Side-chain edits in a minibinder against a Streptomyces ester cyclase

The target is an ester cyclase from Streptomyces, possibly a single domain of the protein.

Target sequence: MTRAEELARRFYEAFDTDNPDLLDETLATNWTPQPPVPGNPGGPEGQKQTLRMLHSVFEDLRYTVEEVVVSGDTAAVRARLSGRQTGEFLGVPPTGRHIEMMTMEIHHIAADRISTTWHVEDFFGALQQMTGPAPA

Starting binder sequence: MKFSDEEELEIMEEVHERMEEYIEEHDLGFAPDTVFDQLESMWKYREEIGEEMFRLAFKFMVEAFYDPANDPELKELLKQ

Folding the sequences together gives this model.
Amino acid sequence: MTRAEELARRFYEAFDTDNPDLLDETLATNWTPQPPVPGNPGGPEGQKQTLRMLHSVFEDLRYTVEEVVVSGDTAAVRARLSGRQTGEFLGVPPTGRHIEMMTMEIHHIAADRISTTWHVEDFFGALQQMTGPAPA
Amino acid sequence: MKFSDEEELEIMEEVHERMEEYIEEHDLGFAPDTVFDQLESMWKYREEIGEEMFRLAFKFMVEAFYDPANDPELKELLKQ
């Protein structure tokens, strides 16, 4: 496993194991999500805020890496975030439903840390699961 | 699979439009521009990201947002 893949997987492990301290060893001090998250300072402390928010919204939260592709100091990751929605998410009040949301990140590595993360979340799929017909 | 710049913008716009329609239909408060801004950021920085990595990410995102079996126009675009 390359170092870029190790760092990329640790990014998700922090969430999956509810271990925000892993972000201090994973993210550069000036880590920047692209686009920036409104109200979030970036860096390890900013991503810890996101970690805490997701665990407050979802019970039994899991964040599973499904695919990693590395090219030089860049890692593209496809992952699946899942849990039972017990808090407000995307403006939708708690539904108690199991939600699965694909995410896609591209991480740049610099100085043995993730320095930048471009990110897309399947918010449309999540909305449909929270607001659509209940599963049988 | 490789899309022209015009095709990529068309796909991004279609994802946005489908989400807008759903949000309006269900009277939701979510701002659909959020996802469009994420896609646009990846597209804007594609040279810094690297062409191969950007194209892979774009393909994964499109497949996640659409079921190609249920969207013939997108399925045709993805076949390149």

All structures and binding effects described here are computed estimates that only experiments could confirm.

The predicted effect of Y22→A on binding is strongly detrimental. In the starting binder, Y22 of the first helix lies against the target's F124, L127 and Q128 and hydrogen-bonds to its T131. Alanine has neither the ring nor the hydroxyl, and the variant cannot be placed on the target with confidence. Tyrosine probably suits this site because it covers a nonpolar surface while reaching a polar partner. The starting sequence remains the working design, the best so far and the one on which each variant is built and judged.

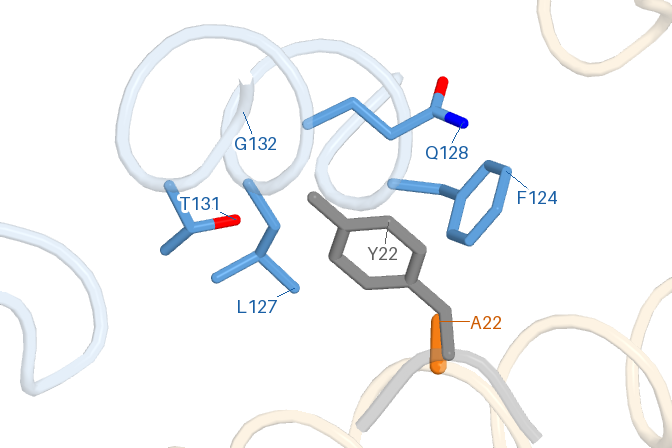
Y22→A beside the target's F124, L127, Q128 and T131, with the old side chain in gray, the new one in orange and target residues in blue. Dashes in these pictures mark polar contacts in a single prediction; some don't hold up in repeat predictions, and the text doesn't count them.

S41→A + F65→A is evaluated next, and the prediction is unfavorable. The binder's S41, in the second helix, only grazes the target's Q34, P35 and W118, and alanine still grazes Q34 and W118. F65, in the third helix, rests on the target's V120, E121 and D122, whereas A65 merely brushes F124. The binder's M42 gains contact with the target's M104. Removal of the ring is the likelier cause, although the edits are not tested separately, and neither is kept.

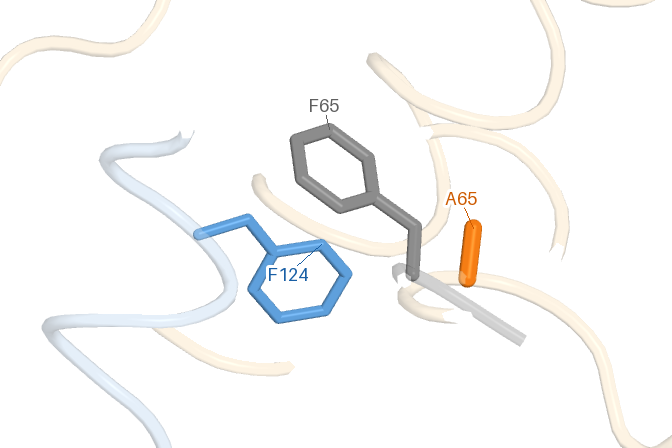
F65→A near the target's F124, with the old binder laid onto the new pose.

With R18→F, modelled binding weakens sharply. R18, in the binder's first helix, lies against the target's F124. A second aromatic ring might seem a natural partner, yet no reliable pose emerges. The flexible, charged arginine may fit this position in a way that a rigid ring cannot, and it is retained.

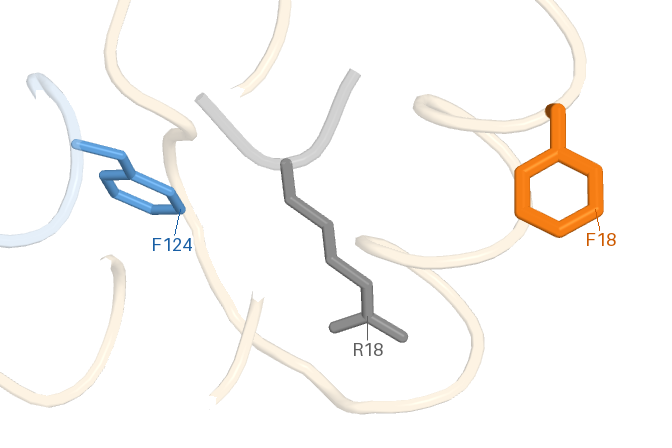
R18→F near the target's F124, with the variant laid onto the earlier design's pose.

The computed effect of M42→K + Y45→A is a large loss. In the binder's second helix, M42 nestles among the target's I106, W118, H119 and V120, while Y45 leans on W118. The variant's placement is uncertain. Putting a charge on this largely nonpolar patch of strand is plausibly costly, but the loss of the tyrosine ring may contribute too. Both edits are discarded.

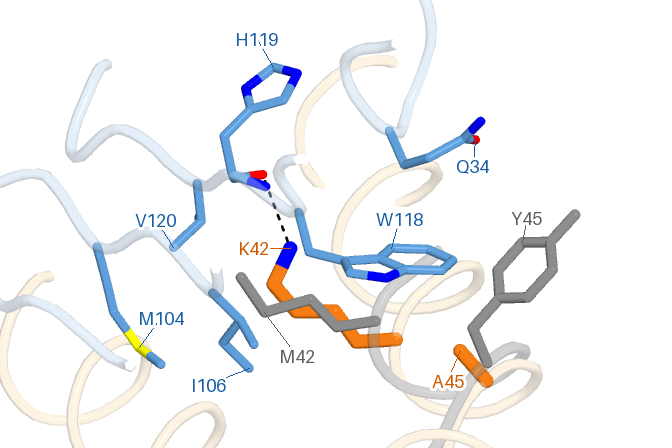
M42→K + Y45→A with the target's I106, W118, H119 and V120.

For F30→R, the predicted call is unfavorable. F30 sits in the loop between the binder's first two helices and meets the target's L90, F123 and L127. These hydrophobic side chains offer nothing to compensate an arginine's charge, which may be why the variant finds no dependable pose. Phenylalanine stays.

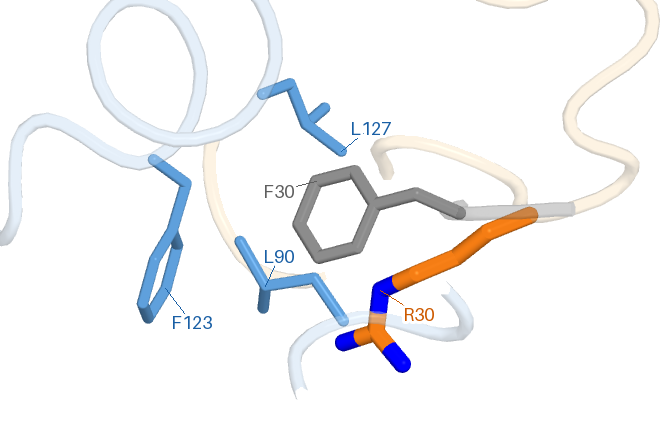
F30→R with the target's L90, F123 and L127.

With Q38→N, binding is expected to weaken. From the binder's second helix, Q38 contacts the target's P35, H119 and V120 and forms hydrogen bonds to H119 and to both the side chain and backbone of E121. Asparagine carries the same amide on a chain one carbon shorter, and its complex is not confidently modelled. Reach therefore seems to matter as well as chemistry, and the edit is dropped.

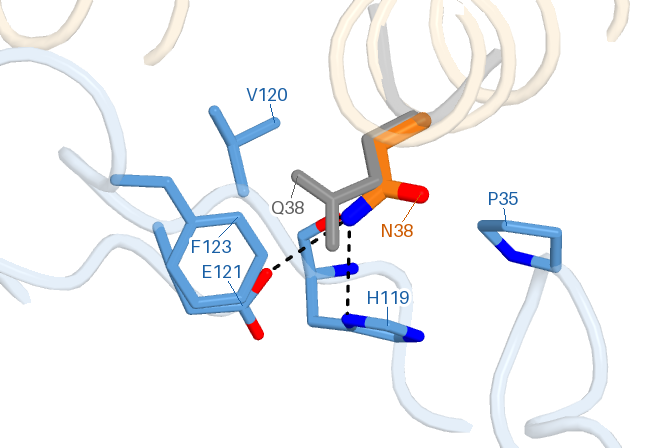
Q38→N with the target's P35, H119, V120 and E121.

The effect of Y45→D on predicted binding is favorable. The binder's tyrosine only packs against the target's W118, whereas aspartate keeps contact and adds a hydrogen bond to it. Elsewhere, the binder's M19 comes against the target's F123, and its S41 against P35. A smaller polar residue may let the helix settle more closely, and the large ring is evidently dispensable. Y45→D enters the working design.

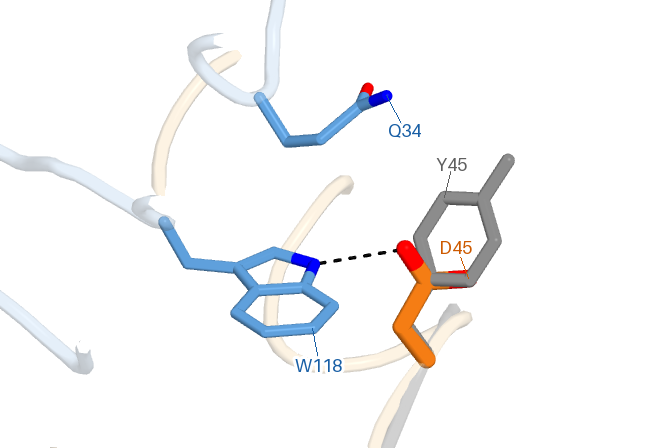
Y45→D beside the target's Q34 and W118.

F30→L + F65→R is assessed as strongly unfavorable for computed binding. In the binder's loop, leucine keeps the target's L127 but no longer reaches L90 or F123. R65 gives up the target's V120 and E121, contacts D122 and F124, and forms a salt bridge with D122 and a hydrogen bond to Q128. Nearby packing shifts, and the binder's I23 and S41 lose their partners. The new polar bonds apparently cannot repay the removal of two aromatic rings, though the share of each edit is unknown. Neither is carried forward.

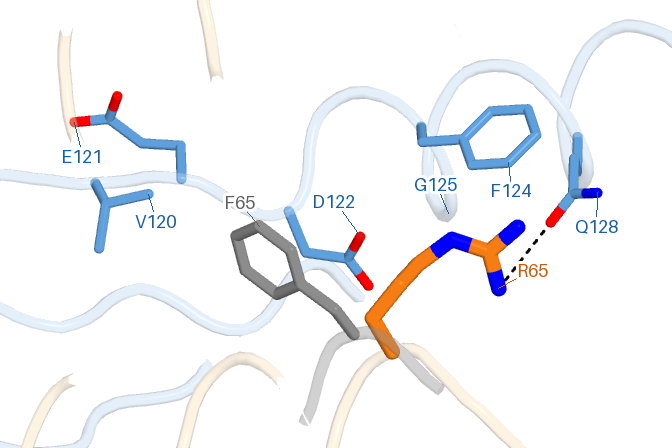
F65→R with the target's V120, E121, D122, F124 and Q128.

With M19→L, predicted binding improves. M19, in the binder's first helix, touches the target's F123 and F124, while leucine touches only F124. The target's L127 gains contact with the binder's Y22 and loses it with I23. These contacts do not readily explain the gain, but leucine is less flexible than methionine and may present a better-formed nonpolar surface. M19→L joins Y45→D in the working design.

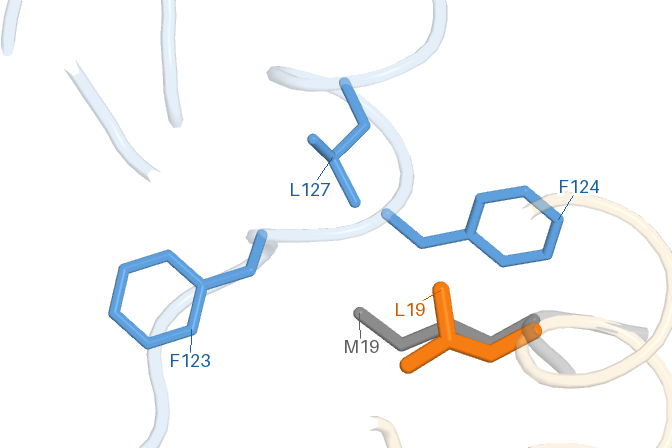
M19→L with the target's F123, F124 and L127.

The modelled effect of D27→Y is severely detrimental. Neither residue at this position in the binder's loop makes steady contact with the target, and the only change is an added contact between the binder's F65 and the target's E121. The interface thus leaves the loss unexplained. Aspartate may help shape the loop that carries the binder's L28 and F30, and it is kept.

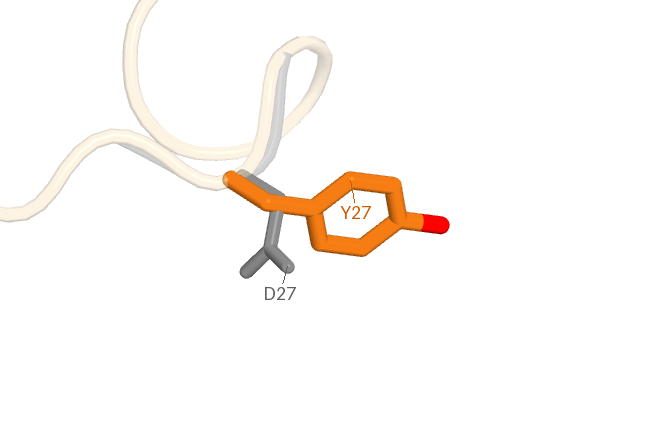
D27→Y, with no target residue close enough to be drawn.

Evaluation of Q80→L gives a neutral prediction. This is the binder's C-terminal residue, and it has no lasting contact with the target as either glutamine or leucine. The binder's F65 again picks up the target's E121, without evident benefit. The working design is unchanged.

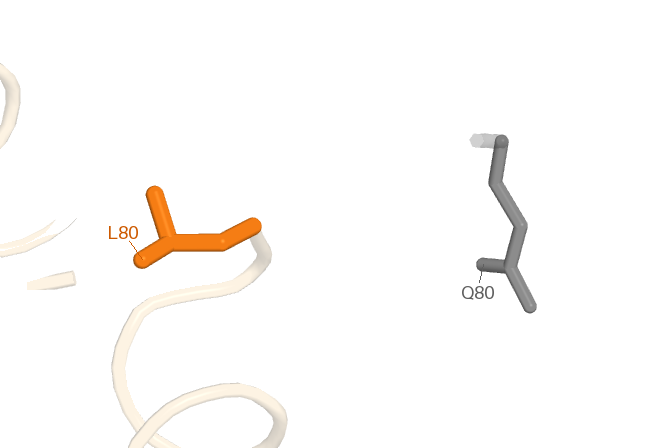
Q80→L, with the old binder laid onto the new pose and no target residue close enough to be drawn.

With M61→Q + A64→Q, computed binding strengthens. Both positions lie in the binder's third helix. M61 contacts the target's M104 and V120, while Q61 keeps V120 and hydrogen-bonds to the backbone of E121. A64 touches the target's M102 and D122, and Q64 only D122. The binder's F60 spreads onto the target's T103 and V120. In exchange, the binder's V35 and L39 leave the target's F123 and V120, respectively, and its Q38 loses the bond to the E121 backbone. Neutral amides plausibly suit this polar stretch, but neither edit can be credited alone. Both are adopted.

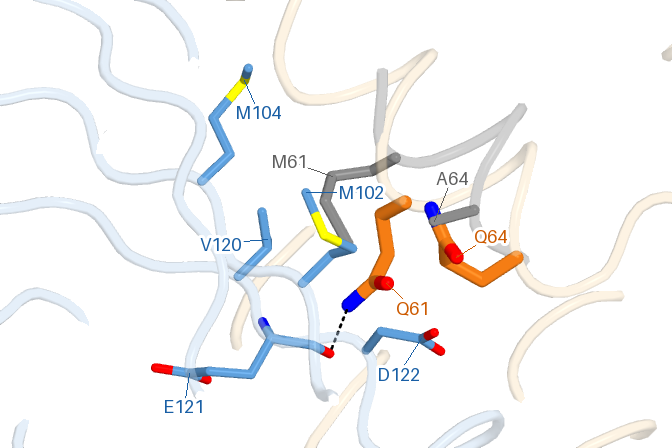
M61→Q + A64→Q with the target's M102, M104, V120, E121 and D122.

The predicted effect of D27→Y on this updated working design is again strongly detrimental. The position still makes no steady target contact, but now the binder's F60 loses the target's R78, and its Q61 loses the bond to the E121 backbone. A large loss in two backgrounds supports an indirect role for the aspartate, which is retained.

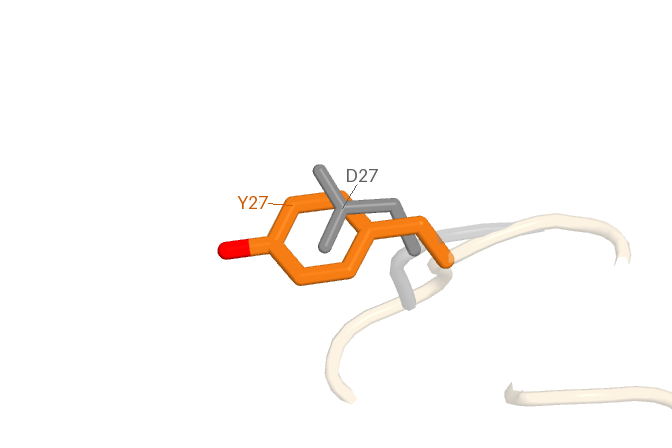
D27→Y in the updated design, with no target residue near enough to be shown.

When M53→P is evaluated, the modelled result is neutral. M53, in the binder's third helix, spans the target's V69, V70, S71, T74, A75 and A76, whereas proline touches just T74 and I106. The binder's V35 regains the target's F123, and its F60 loses R78. The methionine's broad coverage seems to contribute less than its extent suggests. Proline often disrupts helices but may be tolerated this near the start of one. With no gain, M53 stays.

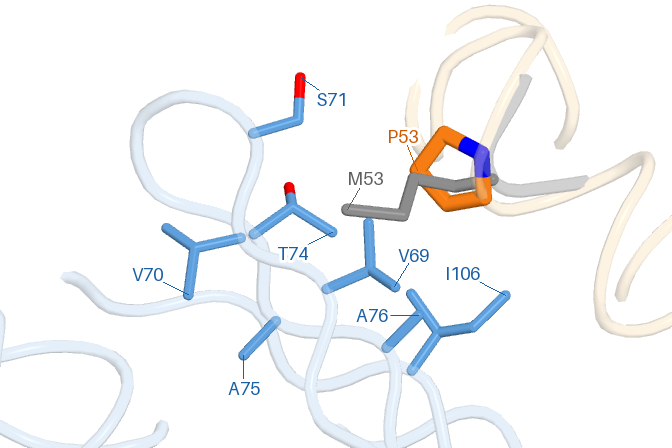
M53→P with the target's V69, V70, S71, T74, A75, A76 and I106.

With F54→M + Q64→R, predicted binding declines. F54, in the binder's third helix, only skims the target's I106, and methionine makes no steady contact. R64 stays against the target's D122, adding a salt bridge to it and a hydrogen bond to Q128. The binder's V35, Q38 and L39 recover their earlier contacts, but its F60 leaves the target's T103 and V120, and its S41 leaves P35. The salt bridge may not offset this rearrangement, or F54 may support the binder's own fold. The pair is not kept.

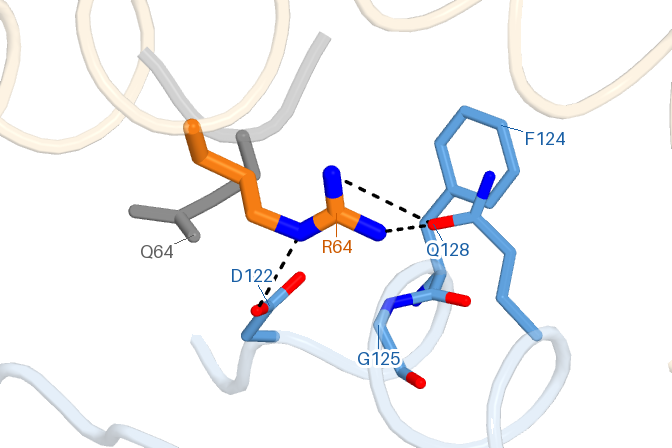
Q64→R with the target's D122, F124 and Q128.

The computed effect of R46→A is highly detrimental. R46, in the binder's second helix, has no steady contact with the target, yet the variant lacks a trustworthy pose. Target contacts cannot account for this, and a role within the binder is only a conjecture. Arginine remains in place.

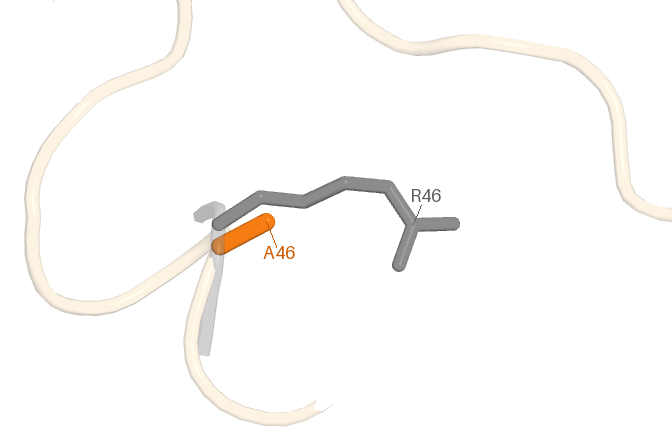
R46→A, with no target residue close enough to be drawn.

For D45→N, the predicted call is neutral. The binder's asparagine still lies against the target's W118 but does not hydrogen-bond to it, and the binder's S41 slips off the target's P35. This suggests that the earlier advantage over tyrosine owes more to a compact polar side chain than to the charge or that particular bond. The working design keeps D45.

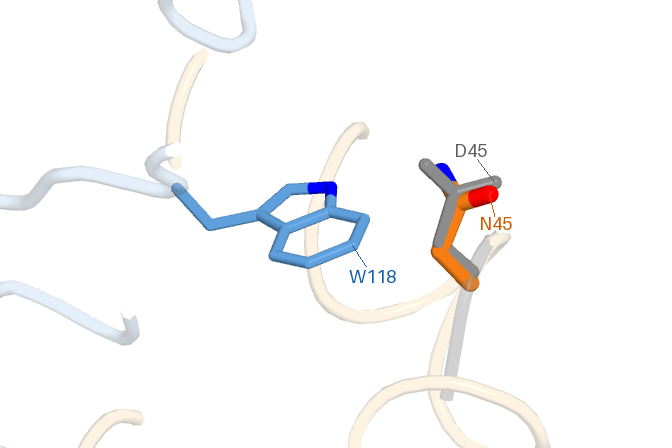
D45→N beside the target's W118.

With L19→Q, modelled binding weakens greatly. Like leucine, the binder's glutamine contacts the target's F124. The hydrogen bond to the target's E121 backbone passes from the binder's Q61 back to its Q38. Since methionine and especially leucine fare better, the position probably needs a nonpolar side chain, whether for the target's ring or for the binder's own core. The edit is rejected.

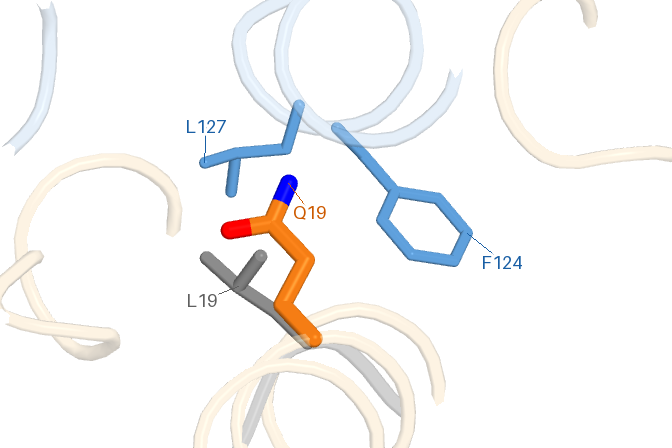
L19→Q with the target's F124 and L127.

The best design overall carries M19→L + Y45→D + M61→Q + A64→Q. It is predicted to bind far better than the starting binder, with a confidently modelled interface.

Final binder sequence: MKFSDEEELEIMEEVHERLEEYIEEHDLGFAPDTVFDQLESMWKDREEIGEEMFRLAFKFQVEQFYDPANDPELKELLKQ

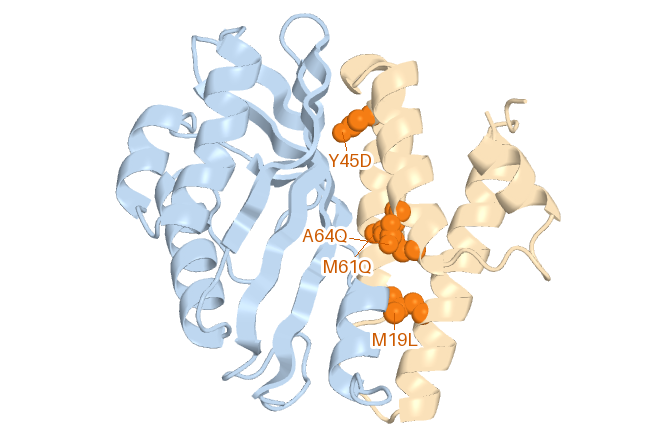
The whole final complex, with the target in pale blue, the binder in pale orange and the side chains that differ from the start as orange spheres.

Against the target's helical patch of F123, F124 and L127, the predictions favor hydrophobic packing, with leucine at binder position 19, phenylalanine at 30, and a tyrosine at 22 that also bonds to the target's T131. On the target's strands, they favor a glutamine at binder position 38, long enough to reach E121, and a compact polar residue at 45 beside W118. The binder's M42 and F60 provide nonpolar cover around the target's I106, M104 and V120, although neither is tested alone. Near the target's E121 and D122, the favored combination is glutamine at binder positions 61 and 64 with phenylalanine kept at 65.

The predictions disfavor shrinking the binder's Y22 or Q38 and placing polar or charged side chains at 19 or 30, and probably at 42. Neither variant that adds an arginine salt bridge to the target's D122 comes out ahead, though each carries a second edit. The binder's R18, D27 and R46 appear best preserved despite little or no direct contact, while positions 53 and 80 tolerate the substitutions tried without predicted gain.